The target is 2-amino-4-hydroxy-6-hydroxymethyldihydropteridine pyrophosphokinase from Hallella bergensis.

Target sequence: MNKYSVILCLGSNVDQADHIDYARRILSERFDNVRLTRNLWTEPVGPSPARYLNCLAAFDTKLSYSDLNSMLKGIEREMGRNAEDKAEHLVKIDIDILKYDHTPYHLQDWERSYVKQLMKEIRGNYNS

Starting antibody Fv, numbered sequentially along each chain: VH: QVQLQQPGAELVKPGASVKLSCKASGYTSKNNNFHWVKQRPGRGLEWIGRIVPGFGFIKYNEKFKSKATLTVDKPSSTAYMQLSSLTSEDSAVYYCARLSLKIEEPDDYWGQGTTLTVSS VL: QAVVTQESALTTSPGETVTLTCRSSTGAFNLGNLFNWVQEKPDHLFTGLIGGTSNRVPGVPARFSGSLIGDKAALTITGAQTEDEAIYFCALLGIEYSVFGGGTKLTVL

The two are predicted to dock like this:
Amino acid sequence: MNKYSVILCLGSNVDQADHIDYARRILSERFDNVRLTRNLWTEPVGPSPARYLNCLAAFDTKLSYSDLNSMLKGIEREMGRNAEDKAEHLVKIDIDILKYDHTPYHLQDWERSYVKQLMKEIRGNYNS
Amino acid sequence: QVQLQQPGAELVKPGASVKLSCKASGYTSKNNNFHWVKQRPGRGLEWIGRIVPGFGFIKYNEKFKSKATLTVDKPSSTAYMQLSSLTSEDSAVYYCARLSLKIEEPDDYWGQGTTLTVSS
Amino acid sequence: QAVVTQESALTTSPGETVTLTCRSSTGAFNLGNLFNWVQEKPDHLFTGLIGGTSNRVPGVPARFSGSLIGDKAALTITGAQTEDEAIYFCALLGIEYSVFGGGTKLTVL
């Protein structure tokens, strides 16, 4: 059956490198041919006790948007996302869908410089 | 065709250690997890843990964390489980399996199991 | 710790459709819908049937299908055959922890 291209954004502001690495491994175990960008440190938009570490992931899937989103929320919960951390503005992991098939999501994030930079790594060969 | 080869039986004394092997042939990179599972009559299946070759990524069932040690020899594609301080409670059939965590196109293979007997 | 619960036994007849169910104490979506089904035949012969909740392992007959029904994972055998008499285990496979159900003994009379 047809597969749909997707682009995800991973983010963490606590034990950032460890949490991002772990989430990258989970995605690679769940999906085939996951393309991963380098990690970039970013300044938070909202309240946060620390900077974020972000990367993008791209792959193809037969899952619907709804099923994919439910799975990603499950991964966040498995990694220990809880109410106590939320109250302290701690994010062990966020995994957001930036694009599903031809439809972009989280449009404000597409305007951020780190997304523009990392998107070049997803799109393959880059001139200049 | 992936095959997982395990010795059929091991007989050991209480207090000893044993190292059970699981050699994969026909291995592919799509599913490189080795899982270990314990089966006793009337007790169903108990997941012991999993290991990913070459990554050092190992997860244990907390119940077995002090009993089992998982390793892998990457060149021979052989996974090992060492069981320490053996007691009669450790007598069981132990399976290795490659159980897919993939959502799509799952790839599951089971060894035939090693029957471990701990007897004085 | 999650507990995975299955029917202890079910009986069916050749040609009938039978559905085995599997419930996790933490809900069907706790680990991203990763329920697996495994068949055990005599002499500890284990064969993977379904992974990722609904995807048949290559080589598994089309009469076996996996699905979600409400908050349960389900294994459906459409047109059961006498060789399908076996014990069927449901497994919740997670990144941190995995757990098997107690198994369902299926009798095909």

All structures and binding effects described here are computed predictions, not measurements.

## Candidate 1: VH 101

Q: Does L to M at VH position 101 weaken or strengthen association with the target?

A: It strengthens predicted association and becomes the incumbent, the design to beat. In CDR-H3, leucine rests against target E29, whereas methionine's backbone hydrogen-bonds to target R30. That trade may outweigh VH K102's lost bond to the target F31 backbone.

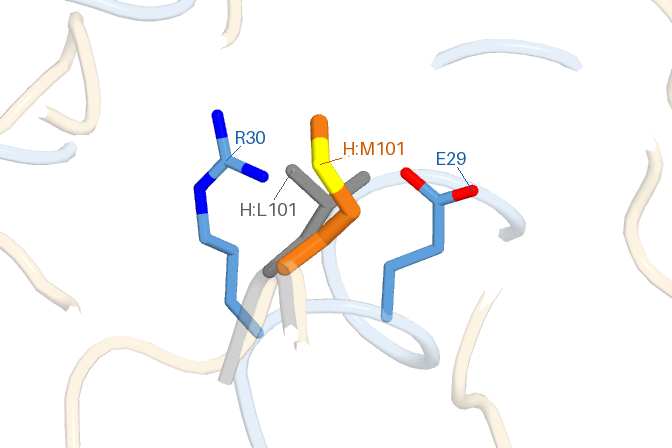
L to M at VH position 101, with the old side chain gray, the new orange, and target E29 and R30 blue. Here and below, any dashes link polar atoms that lie close in one sampled model; the description keeps to bonds found in a majority of the models.

## Candidate 2: VH 101 and 102

Q: Gain, loss or no change from M to E at VH position 101 plus K to W at VH position 102?

A: A large predicted loss. The variant cannot be placed reliably. Removing lysine's salt bridge to target D32 and adding an acid near target E29 could both hurt.

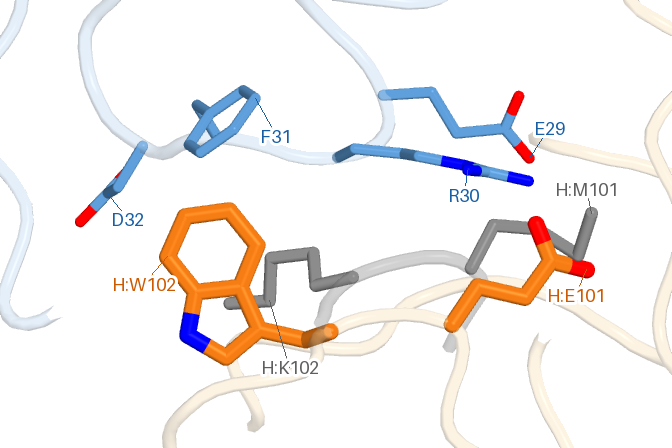
M to E at VH position 101 and K to W at 102, with target E29, R30 and D32.

## Candidate 3: VL 32

Q: With G to D at VL position 32, does the binder hold on any differently?

A: Not really, as modelled, so the incumbent stays. Glycine's backbone bond to target R30 gives way to glancing contact with target M71 and E78. VH M101 also loses its bond to that arginine, suggesting these bonds are dispensable.

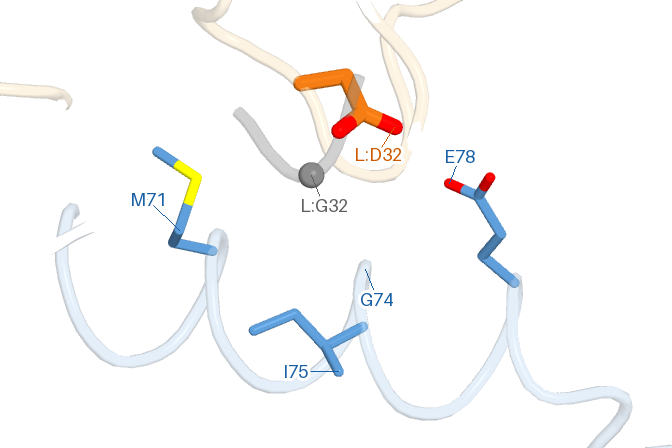
G to D at VL position 32, with target M71 and E78.

## Candidate 4: VL 34

Q: Does L to F at VL position 34 weaken or strengthen association?

A: Neither, by prediction, and leucine stays. Both side chains lie against target R30, and new contacts from VH K102 to target S28 and F31 bring no evident benefit.

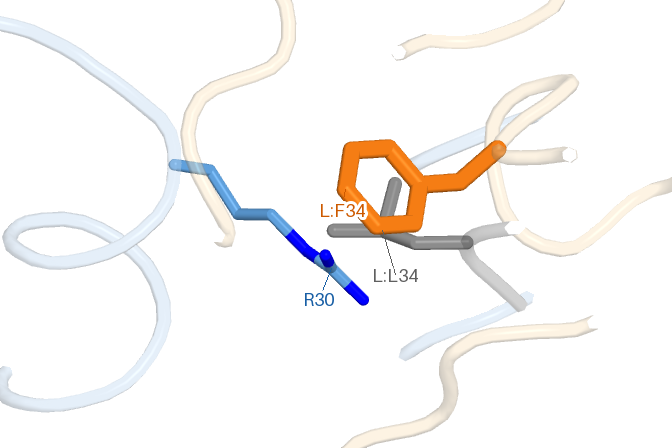
L to F at VL position 34, with target R30.

## Candidate 5: VH 31 and VL 32

Q: Gain, loss or no change from N to H at VH position 31 plus G to R at VL position 32?

A: No predicted change, and neither is kept. Histidine drops asparagine's hydrogen bond to the target S28 backbone. Arginine retains the backbone bond to target R30, bonds to target Y22 and leans on target E78. These changes may cancel.

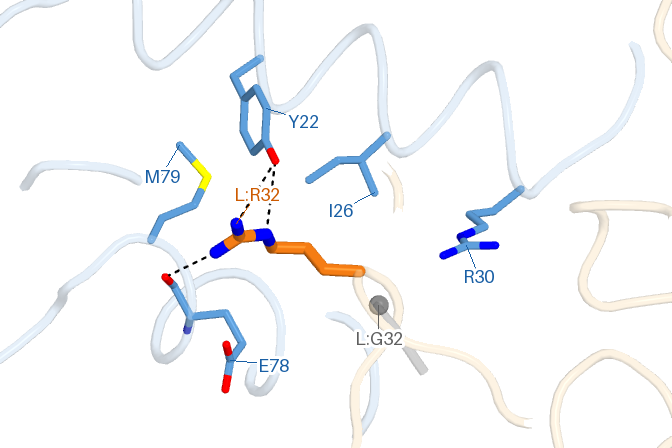
G to R at VL position 32, with target Y22, R30 and E78 and the old binder overlaid on the new pose.

## Candidate 6: VH 50

Q: If we swap R to K at VH position 50, does the hold change?

A: Yes, the predicted hold loosens, so arginine stays. It forms a salt bridge with target E29, which lysine only grazes. The charge is unchanged, so arginine's reach and forked tip probably matter.

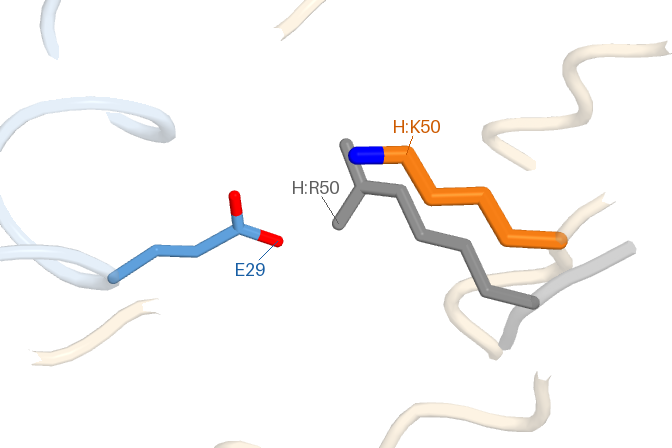
R to K at VH position 50, with target E29.

## Candidate 7: VH 104

Q: Does E to R at VH position 104 weaken or strengthen association?

A: It greatly weakens predicted association. Glutamate nestles against target T61 and K62, hydrogen-bonding to the threonine and the lysine's backbone. The variant yields no trustworthy complex, but a longer, positive side chain plausibly clashes with this lysine-bearing patch.

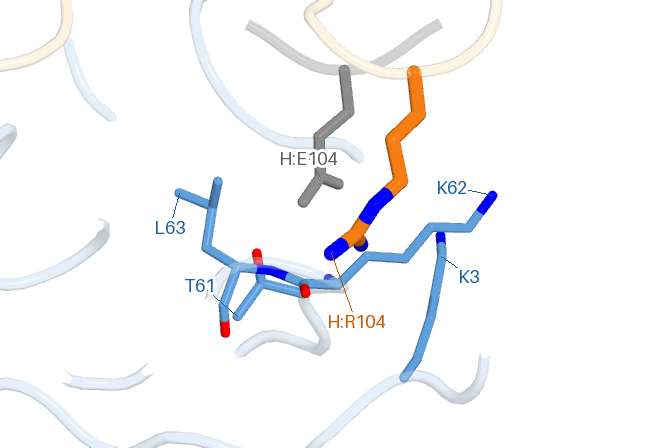
E to R at VH position 104, overlaid on the earlier pose, with target K3, T61 and K62.

## Candidate 8: VH 54

Q: Gain, loss or no change from G to R at VH position 54?

A: A large predicted gain, giving a new incumbent. Neither residue touches the target consistently, but the neighbours engage more: VH F55 settles against target E29, VH F57 meets target I26, and VH K59 hydrogen-bonds to target Y22. Replacing flexible glycine may steady CDR-H2 in a better-fitting shape.

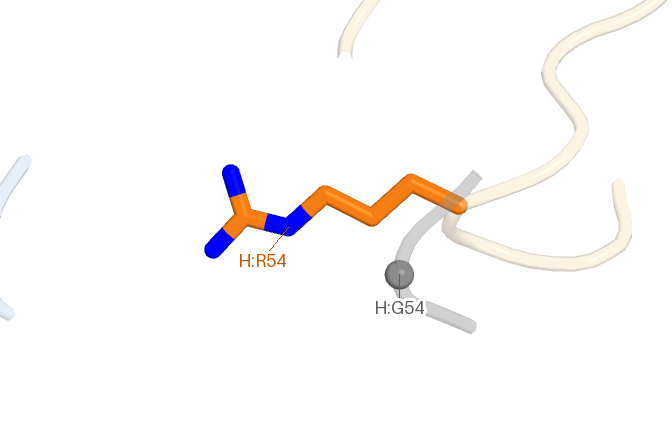
G to R at VH position 54, with no target residue close enough to draw.

## Candidate 9: VL 32 and 97

Q: With G to S at VL position 32 and Y to H at VL position 97, does the binder hold on differently?

A: Yes, its modelled grip weakens, and neither is kept. Serine adds a backbone bond to target R30 and contact with target G74. Histidine, like tyrosine, only skims target E78, while VL E96 stops packing there. These contacts do not clearly explain the decline.

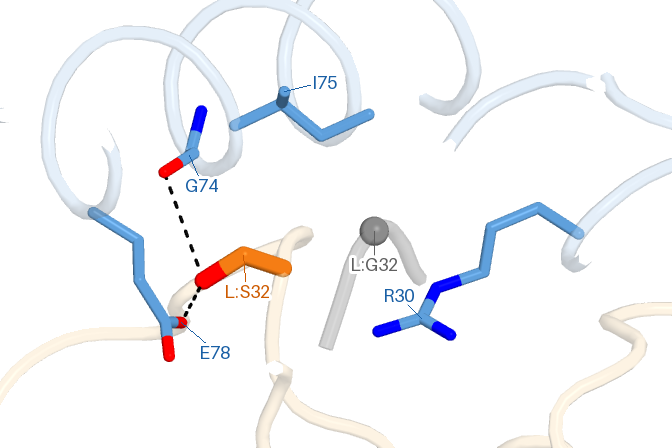
G to S at VL position 32, with target R30 and G74 and the old binder overlaid on the new pose.

## Candidate 10: VH 103 and VL 31

Q: Does I to P at VH position 103 plus L to G at VL position 31 weaken or strengthen association?

A: The pair strengthens predicted association and joins the incumbent. Proline keeps isoleucine's hydrophobic contact with target L63 and M71 but gives up target F31 and the backbone bond to target R30. VL 31 stays peripheral, and VH E104 loses a salt bridge to target K3. Proline may compensate by stiffening CDR-H3, though neither substitution can be credited alone.

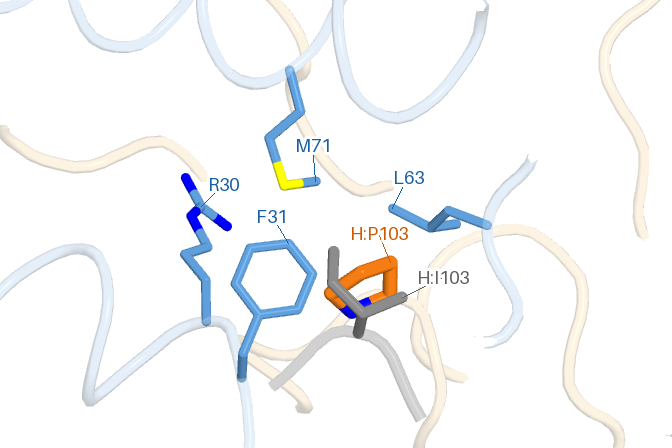
I to P at VH position 103, with target R30, F31, L63 and M71.

## Candidate 11: VH 50

Q: Gain, loss or no change from R to D at VH position 50?

A: A large predicted loss. The salt bridge to target E29 becomes a presumably repulsive meeting of acids, and VH F55 and F57 shed contacts. New bonds from VH N33 and K59 to target E29 apparently cannot compensate.

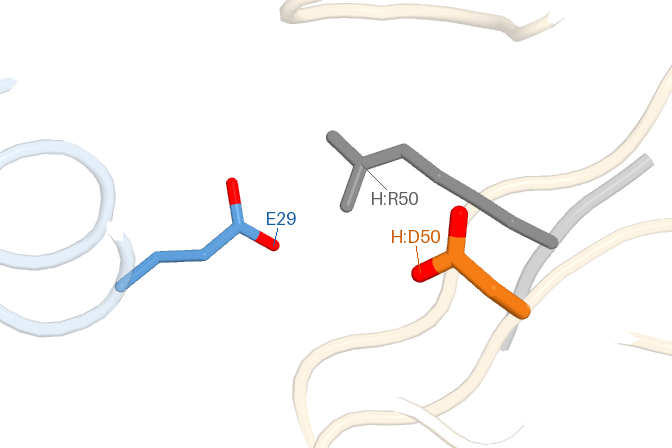
R to D at VH position 50, with target E29.

## Candidate 12: VL 94

Q: If we swap G to D at VL position 94, does the hold change?

A: Yes, the predicted hold is far weaker. Glycine merely brushes target R30 and E78, while aspartate puts negative charge beside that glutamate. Repulsion may explain why VL E96 loses its backbone bond to target E78.

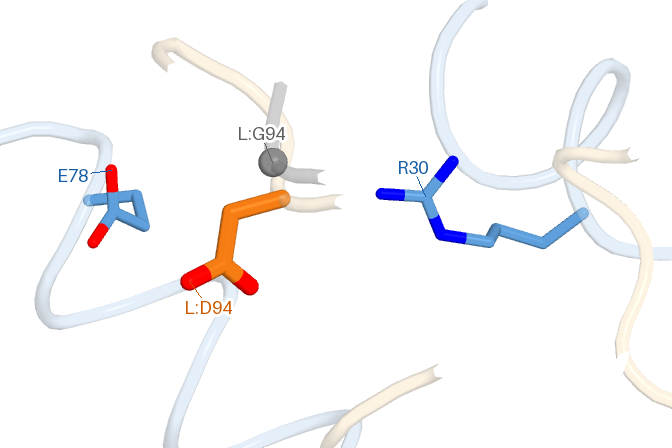
G to D at VL position 94, with target R30 and E78.

## Candidate 13: VL 29 and 93

Q: Does F to Y at VL position 29 plus L to N at VL position 93 weaken or strengthen association?

A: It sharply weakens predicted association, leaving the binder's placement uncertain. The original residues scarcely reach target S70 and R30, respectively, so direct contacts explain little. More polar replacements might disturb the packing that supports the VL loops.

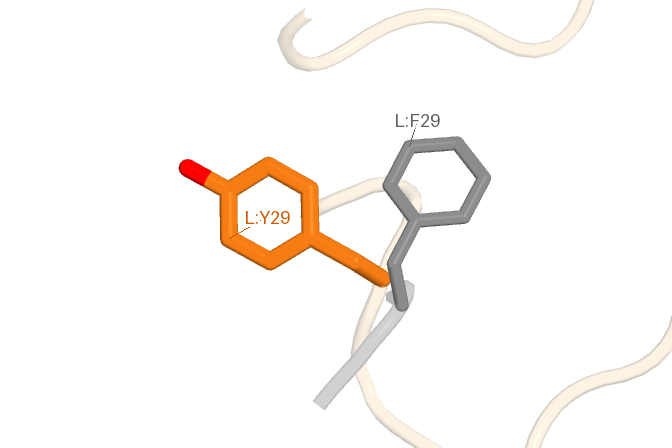
F to Y at VL position 29, with no target residue close enough to draw.

## Candidate 14: VH 103 and VL 29

Q: Gain, loss or no change from P to M at VH position 103 plus F to S at VL position 29?

A: A large predicted loss. Methionine keeps proline's partners and adds target F31 and R30, including a backbone bond. However, VH M101 and K102 lose contacts with target R30, and serine loses phenylalanine's faint touch on target S70. Either substitution could be distorting its loop.

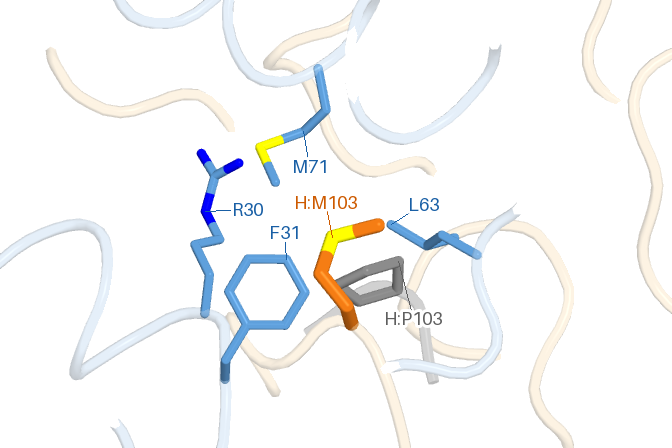
P to M at VH position 103, with target R30, F31, L63 and M71.

## Candidate 15: VH 102

Q: With K to L at VH position 102, does the binder hold on differently?

A: Yes, its computed grip is far weaker, so lysine stays. Lysine forms a salt bridge with target D32 and hydrogen-bonds to the backbone of target S28, E29 and F31. Leucine only rests against target R30 and F31. This site appears to need the charged amine, which tryptophan also lacks.

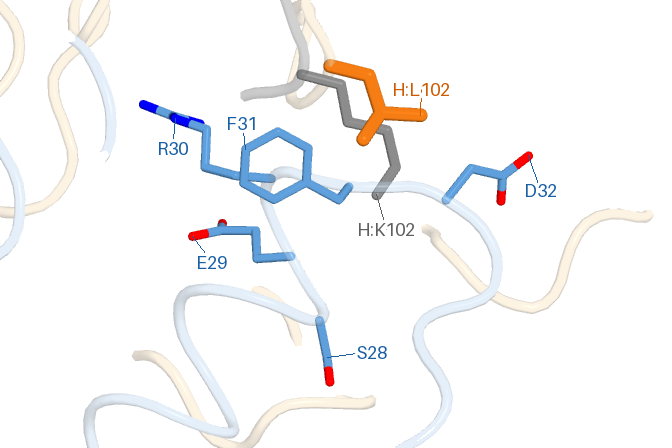
K to L at VH position 102, with target S28 through D32.

## What the target wants

The best design is candidate 10, predicted to bind far better than the start. It carries VH R54, M101 and P103, plus VL G31.

Final sequence: VH: QVQLQQPGAELVKPGASVKLSCKASGYTSKNNNFHWVKQRPGRGLEWIGRIVPRFGFIKYNEKFKSKATLTVDKPSSTAYMQLSSLTSEDSAVYYCARLSMKPEEPDDYWGQGTTLTVSS VL: QAVVTQESALTTSPGETVTLTCRSSTGAFNGGNLFNWVQEKPDHLFTGLIGGTSNRVPGVPARFSGSLIGDKAALTITGAQTEDEAIYFCALLGIEYSVFGGGTKLTVL

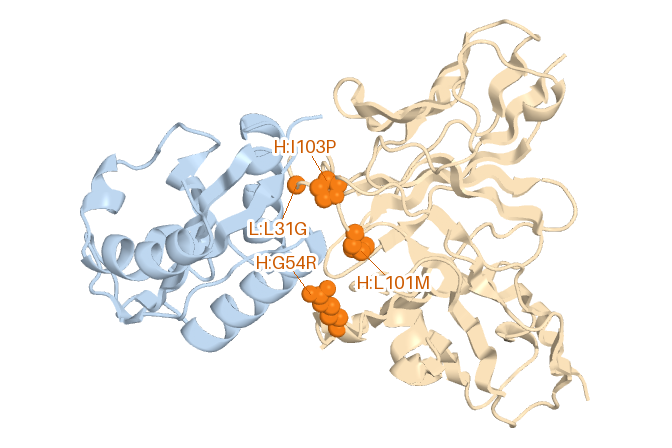
The final complex, with the target pale blue, the binder pale orange and substituted side chains as orange spheres.

The predictions favor positive side chains facing the target's acids: arginine at VH 50 for E29 and lysine at VH 102 for D32. They prefer glutamate to arginine at VH 104, beside target T61 and K62.

Modelled packing comes from aromatic VH F55 and F57 along the target's Y22 to E29 helix, VH M101 against target E29, and VH P103 on target L63 and M71. VL I95 covers target I26 and I75, while VL E96 bonds to target Y22 and E78. Loop shape seems important too, since VH R54 helps without steady contact.

The predictions argue against acids at VH 50 or VL 94, even lysine at VH 50, and hydrophobic replacements at VH 102. Paired substitutions suggest, less certainly, preserving VL F29 and L93.